# Designing a minibinder against EspC

The target was the excreted virulence factor EspC (Type VII ESX diderm) from Glycomyces.

Target sequence: MQSIDIDPESLRKGAEQLDQAKASVQARYEQFRTEAESLFDAFGGDDIGSILGEAHTACLEAARECFETNIEGLADYAECLRGFADDYQAADDDAAADLDALFAGLVPQQPVQ

Starting binder: MKFSSDNLKKYWKTLAELYKEFFNDGFVDQIEKTEEMLDYLEEKTGNGKFEKLFKKRRKRLAKQKKKVEKFERILEKAEKKLEE

Predicted starting complex, target first:
């Protein structure tokens, strides 16, 4: 069952929002990494410094893994939304040119939440 | 540059707060927003044409949640060692 409720332009705006979320996560990770690495030299070779250095290394690795997983996911979701938008345009071509002309010509870029 | 033990504990607490802020603001919030988006798309498109792709995306989201839980456990262990 297909519905014309879903506007291809709205799907593309959703993909743009996911691209922006990806850029935001990248920027936060880079800021976090820079600050974390700037503190790494503070750990000495005594017993407490060694414990904190090991914990710091483990946390940095875990943060990198979460970042990489999240970035890959956001990119995949954006690609998915763009694929949906392309598919609906093809269905519009098959179904009714009147509806395609109505939406493409009458509605400028709609806000997508 | 080397710090005393008291200064090192202070800097570790600063670093631990940076890790928590990054995860709370960067991952946990983003995971929740992504789930809302997936739920919306599944409702609007149903489980038809892209069912396999959405299933793959839900599995990836579950994996992301597990990695956040792993990070929280690592932070908890480090904080306990600082209190000893």
């Amino acid at each position: 069952m297909q519905s014309i409720d879903i506007d291809p332009e709205s799907l593309r705006k959703g993909a743009e929002q996911l691209d922006q979320a990806k850029a935001s996560v990248q920027a936060r990770y880079e800021q976090f990494r820079t600050e974390a690495e700037s503190l790494f030299d503070a750990f000495g070779g005594d017993d407490i410094g060694s414990i904190l250095g090991e914990a710091h290394t483990a946390c940095l690795e875990a943060a990198r893994e979460c970042f990489e997983t999240n970035i890959e996911g956001l990119a995949d979701y954006a690609e998915c939304l763009r694929g949906f938008a392309d598919d609906y345009q093809a269905a519009d071509d098959d179904a009714a040119a009147d509806l395609d002309a109505l939406f493409a010509g009458l509605v400028p870029q709609q806000p997508v939440q | 540059m080397k710090f005393s033990s008291d200064n090192l504990k202070k800097y570790w607490k600063t670093l631990a707060e940076l890790y928590k802020e990054f995860f709370n603001d960067g991952f946990v919030d983003q995971i929740e927003k992504t789930e809302e988006m997936l739920d919306y798309l599944e409702e609007k498109t149903g489980n038809g044409k892209f069912e396999k792709l959405f299933k793959k995306r839900r599995k990836r989201l579950a994996k992301q949640k597990k990695k956040v839980e792993k990070f929280e456990r690592i932070l908890e262990k480090a904080e306990k060692k600082l209190e000893e």

Every structure and every rise, fall or lack of change in binding described here was computed rather than measured.

## 1. Variant F23W/L75R

F23W/L75R was predicted to be neutral. It enlarged an aromatic side chain in binder helix 1 and put a charge in helix 2. Neither this variant nor the starting design could be placed reliably on the target, so contacts offered no explanation. The starting design was retained.

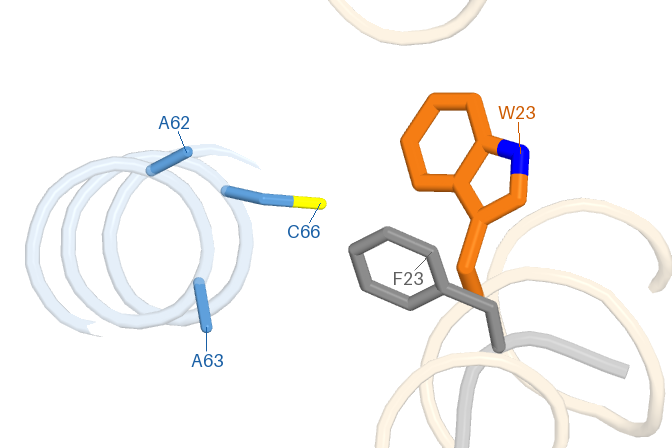
F23W near target Ala62, Ala63 and Cys66, with the old side chain in gray, the new one in orange and target residues in blue. Throughout, dashed lines are the polar contacts of just the one model drawn; a bond that most other predictions lack is treated as absent in the text.

## 2. Variant Q64E/L82M

Q64E/L82M left computed binding essentially unchanged. The edits added a negative charge and a more flexible hydrophobic side chain to binder helix 2, but the binder's position remained uncertain. Neither was kept.

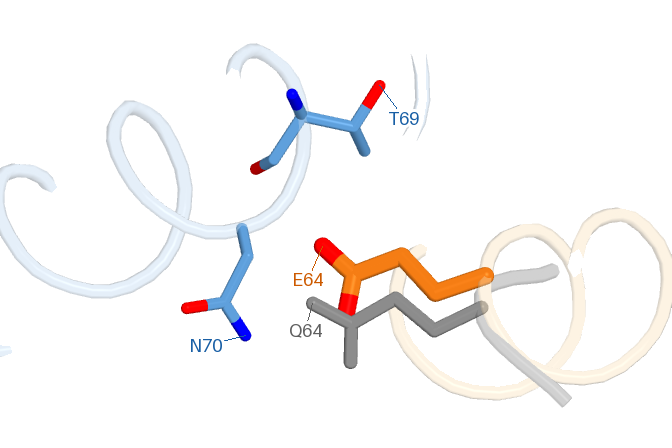
Q64E near target Thr69 and Asn70.

## 3. Variant N47D/R57H

N47D/R57H was predicted to be beneficial. The binder now had a credible placement: Asp47, in its connecting loop, hydrogen-bonded to target Tyr88, while His57 in helix 2 lay against target Tyr77 and hydrogen-bonded to it. Histidine can offer tyrosine both a ring surface and a polar partner, although either edit might have been responsible. This became the best design so far.

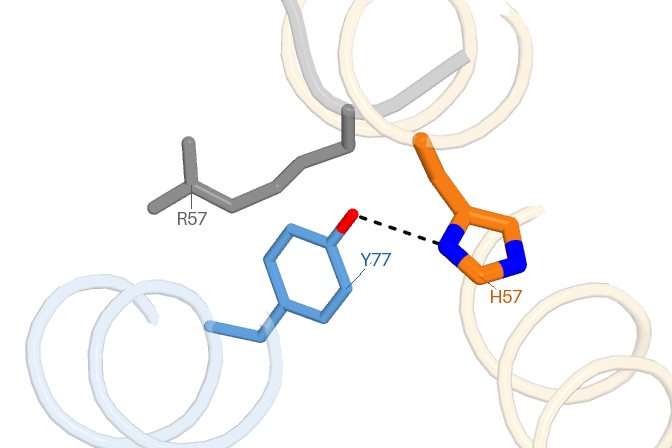
R57H beside target Tyr77, with the old binder superimposed on the new pose.

## 4. Variant Y11A/F27L

With Y11A/F27L, computed binding went up. Both edits shrank side chains in binder helix 1. Tyr11 had touched target Leu39 and Ala42, whereas Ala11 met Phe43. Leu27 kept the contacts with target Cys66 and Asn70 but gave up Val25 and Phe67. Less bulk may have let the helix settle better, as binder Thr14 now reached target Leu39. Both edits were carried forward.

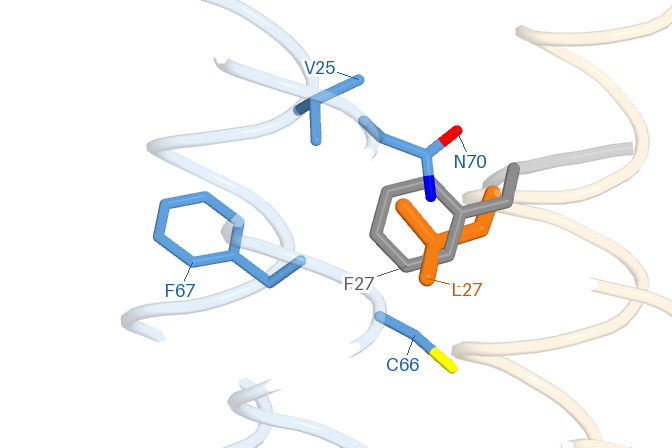
F27L among target Val25, Cys66, Phe67 and Asn70.

## 5. Variant L18I/K49R

L18I/K49R was predicted to be deleterious and was dropped. In binder helix 1, Ile18 met target Phe32 and Glu35 just as leucine had. In the loop, Lys49 had rested on target Phe84, but Arg49 only grazed Asp87 and Tyr88. That loss may have mattered, as may the separation of binder Ile74 from target Ala55.

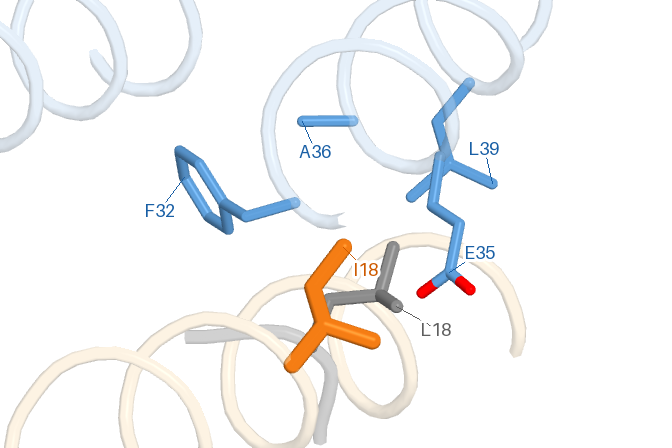
L18I beside target Phe32, Glu35, Ala36 and Leu39.

## 6. Variant Y19H/M37L

Y19H/M37L made the binder less likely to bind, by the model. Tyr19, in binder helix 1, had nestled against target Phe32, Cys59 and Leu60 and hydrogen-bonded to the backbone of His56 and Leu60. The shorter histidine lost those bonds and made only glancing contact. Farther along the helix, Leu37 met target Leu102 and Phe103, whereas methionine had met target Leu18. The loss of tyrosine's reach was a plausible cause, and the pair was discarded.

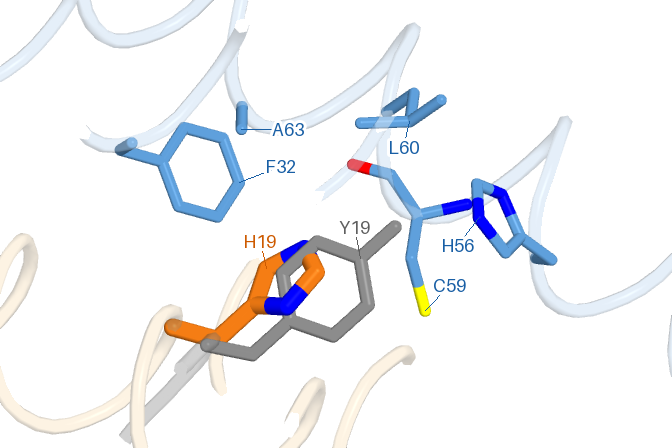
Y19H among target Phe32, His56, Cys59, Leu60 and Ala63.

## 7. Variant T45S/K67I

T45S/K67I was predicted to be advantageous. In binder helix 2, Ile67 gave up lysine's salt bridge to target Glu65 but packed against Ala62, Glu65 and Cys66. Exposed salt bridges often contribute little, so covering this largely nonpolar patch may have been worth more. In the loop, Ser45 loosened threonine's contact with target Ile6. Elsewhere, binder Tyr19 gained a hydrogen bond to target His56. This became the best design so far.

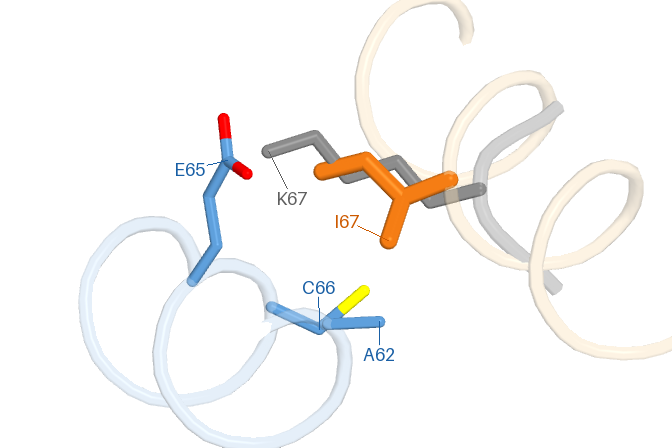
K67I beside target Ala62, Glu65 and Cys66.

## 8. Variant K56Y/L75I

Computed binding for K56Y/L75I went down. In binder helix 2, Lys56 had formed a salt bridge with target Asp76, which the uncharged tyrosine merely brushed. Ile75 sat closer to target Cys59 than leucine had, but binder Gln30, Leu41 and Phe50 lost packing. This charge pair may have been more useful than the one at position 67. Neither edit was kept.

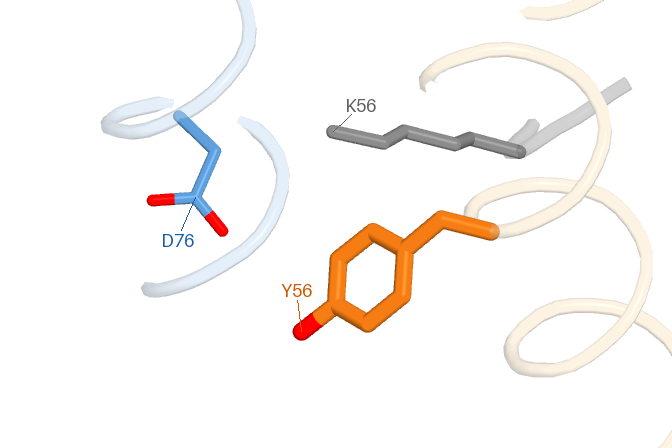
K56Y beside target Asp76.

## 9. Variant Y19W/K44R

Y19W/K44R was predicted to be strongly damaging and was set aside. In binder helix 1, Trp19 still packed against target Phe32, Cys59, Leu60 and Ala63, but lost tyrosine's hydrogen bonds to His56 and Leu60. Arg44 stayed on target Ile6 without lysine's salt bridge to Asp5. The result suggested that aromatic bulk could not replace a well-placed hydroxyl, though the lost salt bridge may have contributed.

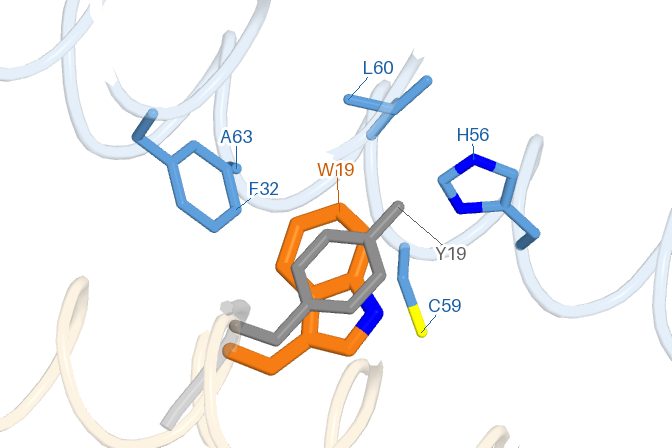
Y19W among target Phe32, His56, Cys59, Leu60 and Ala63.

## 10. Variant F22V/D47L

F22V/D47L lowered computed binding. Phe22, in binder helix 1, had spanned target Tyr29, Phe32 and Ala63; the smaller valine met Phe32 and Phe67. In the loop, Leu47 packed against target Tyr88, which aspartate had by then only skimmed. That gain apparently could not offset losing the ring, and the variant was dropped.

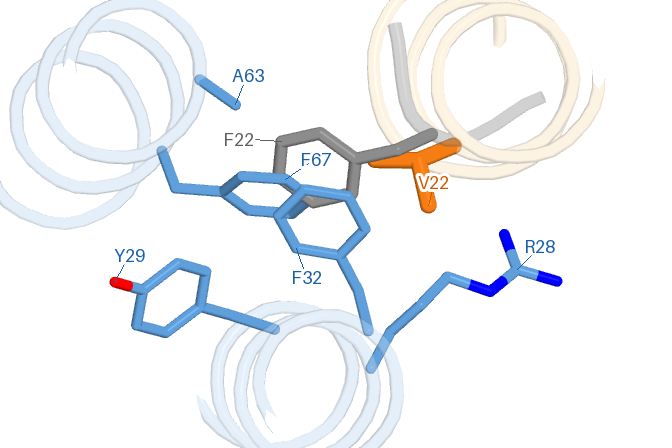
F22V near target Arg28, Tyr29, Phe32, Ala63 and Phe67.

## 11. Variant L41W/I74W

L41W/I74W was less likely to bind, by the model. In binder helix 1, Trp41 left leucine's partner, target Leu81, for Ile6, Ser10 and Leu11. In helix 2, Trp74 kept target Ala55 and Ala58 but lost Cys59. The large rings may have fitted poorly where aliphatic side chains had sat, and neither was retained.

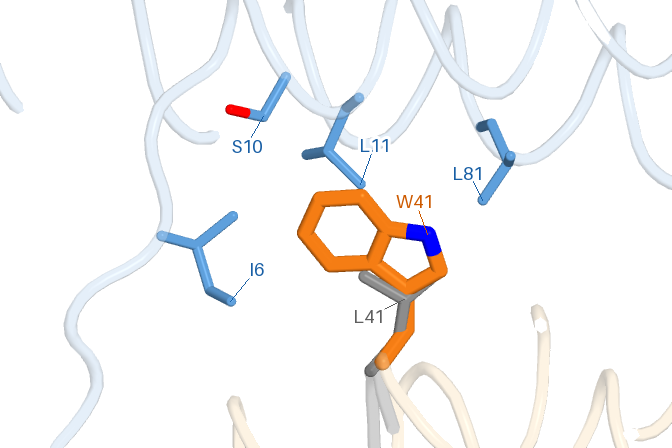
L41W near target Ile6, Ser10, Leu11 and Leu81.

## 12. Variant F22L/R60M

F22L/R60M was predicted to be deleterious. Like valine, Leu22 in binder helix 1 lost target Tyr29 and Ala63, lying instead against Arg28, Phe32 and Phe67. In helix 2, Arg60 had combined packing with a salt bridge to target Asp76 and a hydrogen bond to Tyr77. Methionine, lacking arginine's polar tip, only packed against target Thr69 and Asn70. Either loss could have explained the decline, and both edits were discarded.

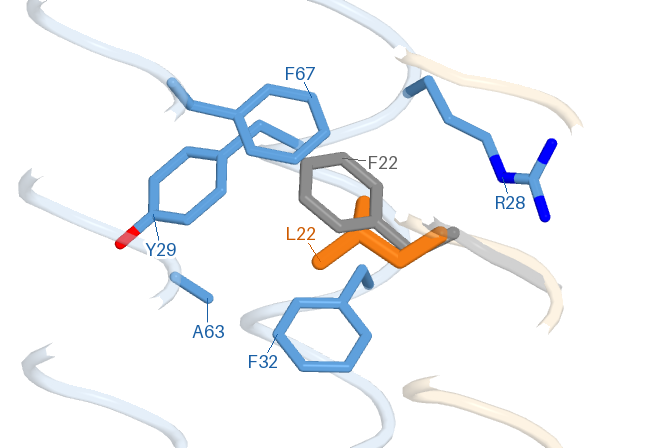
F22L near target Arg28, Tyr29, Phe32, Ala63 and Phe67.

## 13. Variant L27F/M37Q

With L27F/M37Q, computed binding went down. In binder helix 1, the restored Phe27 regained target Val25 and Phe67, so broader contact alone did not ensure a better prediction. Met37 had lain against target Leu18 and Leu81, a hydrophobic setting that probably suited glutamine poorly; Gln37 scarcely reached that Leu18. The pair was not kept.

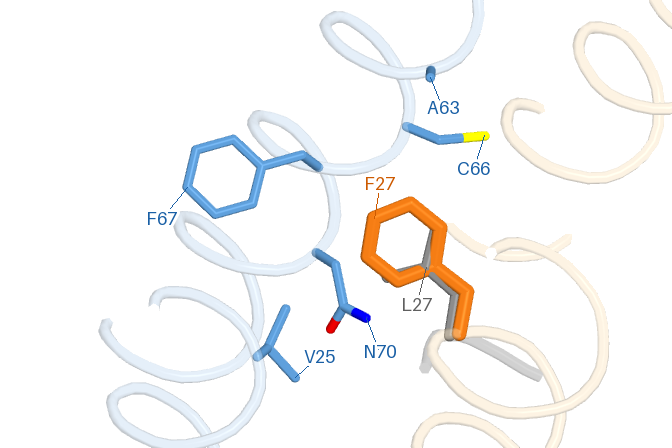
L27F among target Val25, Ala63, Cys66, Phe67 and Asn70.

## 14. Variant D25N/L82K

D25N/L82K was predicted to be damaging and was dropped. In binder helix 1, Asn25 lost the backbone hydrogen bond that Asp25 had made with target Arg28. Near the end of helix 2, Lys82 largely withdrew from target Leu52, as might be expected when a charge replaces leucine beside a nonpolar partner.

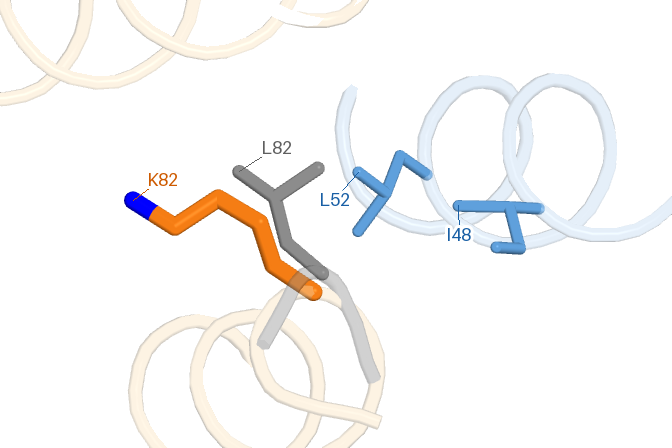
L82K near target Ile48 and Leu52.

## 15. Variant Y19K/Q30M

For Y19K/Q30M, computed binding fell sharply. In binder helix 1, Lys19 still touched target Phe32 and Cys59 but lost Leu60, Ala63 and tyrosine's hydrogen bonds. Met30 kept target Val25 and traded Ala21 for Asn70 and Leu74. Binder Phe50 also left target Leu11 and Leu81. The result again suggested that position 19 needed both ring and hydroxyl, and the variant was discarded.

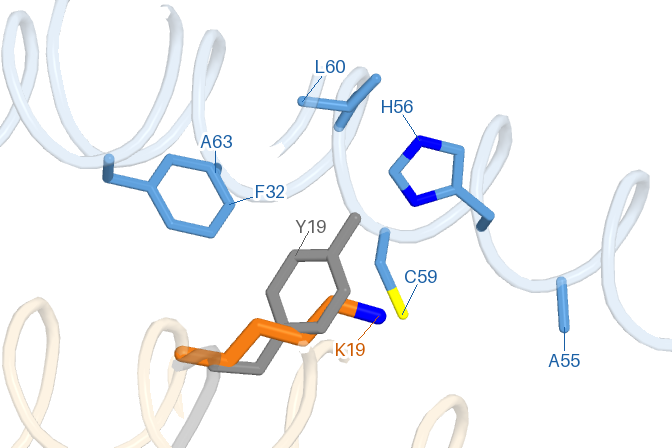
Y19K among target Phe32, Ala55, His56, Cys59, Leu60 and Ala63.

## 16. Variant L75N/A78G

L75N/A78G was less likely to bind, by the model, and was not retained. Both positions in binder helix 2 had touched the target only lightly. Asn75 lost target Cys59, and Gly78 lost Ala55 while still grazing Leu52. These small changes explained little, but glycine and asparagine both form helices poorly and may have destabilized the binder.

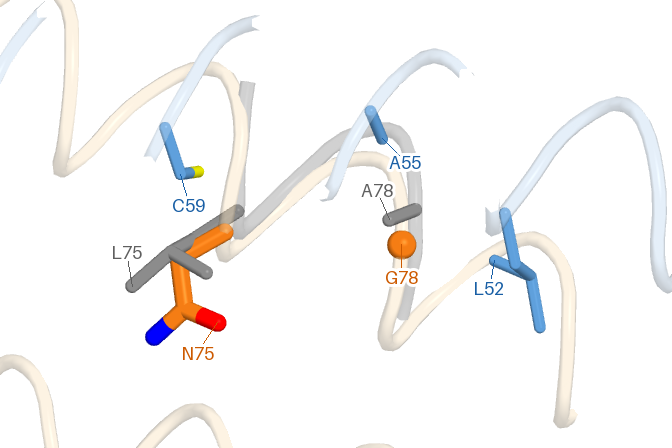
A78G and L75N near target Leu52, Ala55 and Cys59.

## 17. Variant I31V/F50E

I31V/F50E was predicted to be deleterious. In binder helix 1, Val31 lost only a faint contact with target Asn70. In the loop, Phe50 had packed among target Leu11, Leu81 and Phe84, whereas glutamate kept only Phe84. Placing a charge in this hydrophobic patch was the likelier cause. Neither edit went forward.

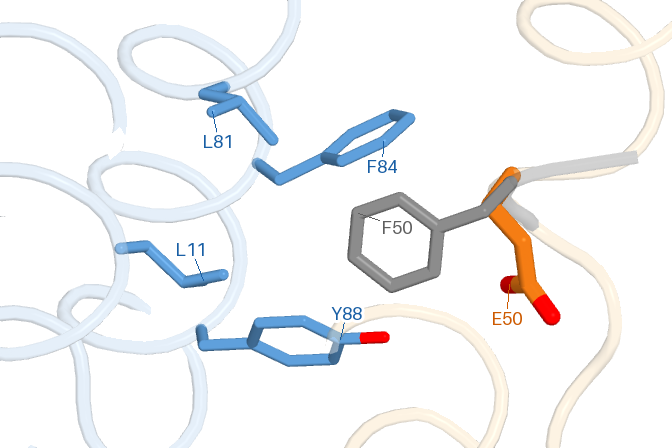
F50E near target Leu11, Leu81, Phe84 and Tyr88.

## 18. Variant L8Y/K70F

L8Y/K70F raised computed binding. Early in binder helix 1, Tyr8 preserved leucine's packing against target Phe43, Ile48, Gly49 and Leu52, and added hydrogen bonds to Asp46 and the Gly44 backbone. Binder Phe3 also settled onto this target loop. In helix 2, Phe70 reached target Ala58, where lysine had made no lasting contact. Either edit could have helped, and this became the best design so far.

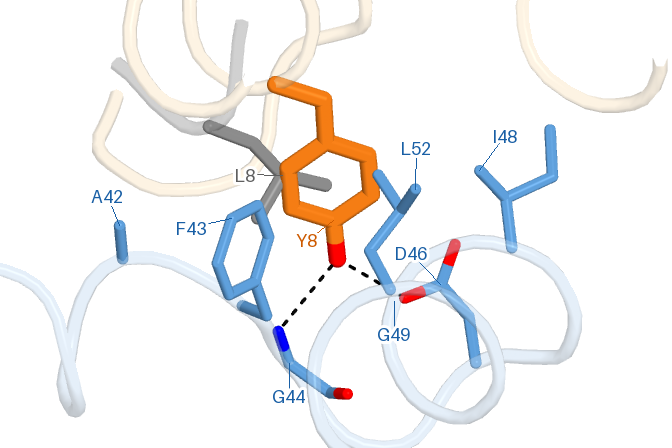
L8Y beside target Phe43, Gly44, Asp46, Ile48, Gly49 and Leu52.

## 19. Variant M37L/K49F

M37L/K49F was predicted to be severely damaging and was dropped. Met37, in binder helix 1, had by now been resting against target Tyr77, Leu102 and Phe103; Leu37 met target Leu18 instead. In the loop, Phe49 packed on target Phe84, where lysine had only skirted Gly83 and Asp87. Binder Arg60 and Gln64 lost hydrogen bonds to target Tyr77 and Asn70, respectively, suggesting a wider rearrangement that could not be assigned to either edit.

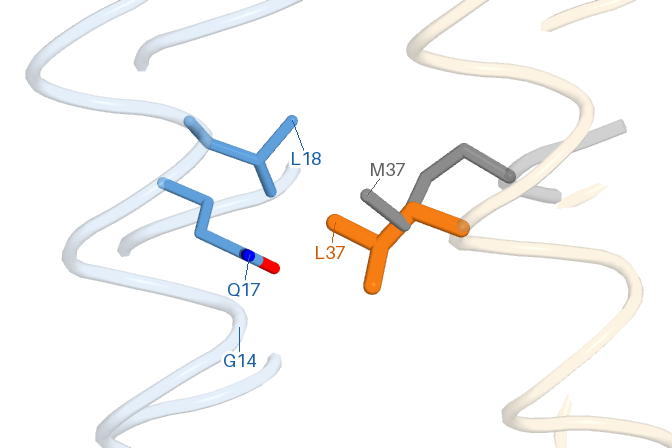
M37L near target Gly14, Gln17 and Leu18, with the old binder superimposed on the new pose.

## What the target wants from a binder

The best design overall was variant 18, carrying L8Y/Y11A/F27L/T45S/N47D/R57H/K67I/K70F. Its predicted binding was far better than that of the starting design, and its interface was modelled with confidence.

Final binder: MKFSSDNYKKAWKTLAELYKEFFNDGLVDQIEKTEEMLDYLEEKSGDGKFEKLFKKHRKRLAKQKKIVEFFERILEKAEKKLEE

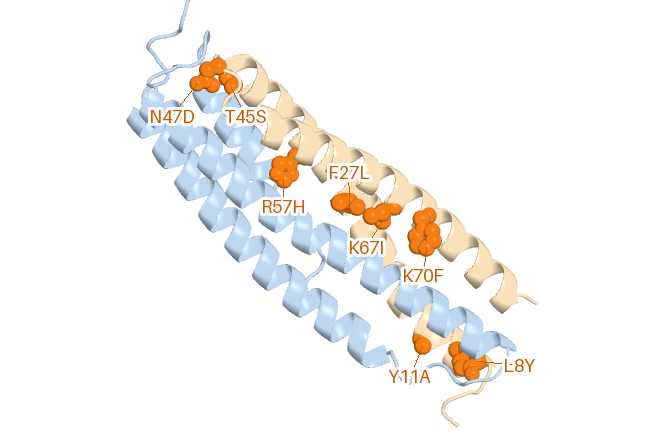
The final complex, with the target in pale blue, the binder in pale orange and side chains differing from the start as orange spheres.

Because edits came in pairs, the preferences at individual positions remained inferences. In binder helix 1, the predictions favored tyrosines that both packed and hydrogen-bonded: Tyr8 at the target's Phe43–Asp46 loop and Tyr19 beside target His56 and Leu60. They also favored an aromatic Phe22 against target Phe32, smaller residues at 11 and 27, and flexible, nonpolar Met37 against target Leu102 and Phe103. Binder Leu41 and Phe50 covered the hydrophobic patch around target Cys80 and Phe84.

In helix 2, the predictions favored polar side chains at binder Lys56, His57 and Arg60, facing target Asn70, Glu72, Asp76 and Tyr77. Beyond these, they favored hydrophobic Ile67, Phe70, Ile74 and Leu82 along the target helix from Leu52 to Cys66.

The predictions argued against replacing binder Tyr19, Phe22 or Met37, removing the positive charges at 56 and 60, putting charges at 50 or 82, introducing tryptophan at 41 or 74, and placing poor helix formers at 75 and 78.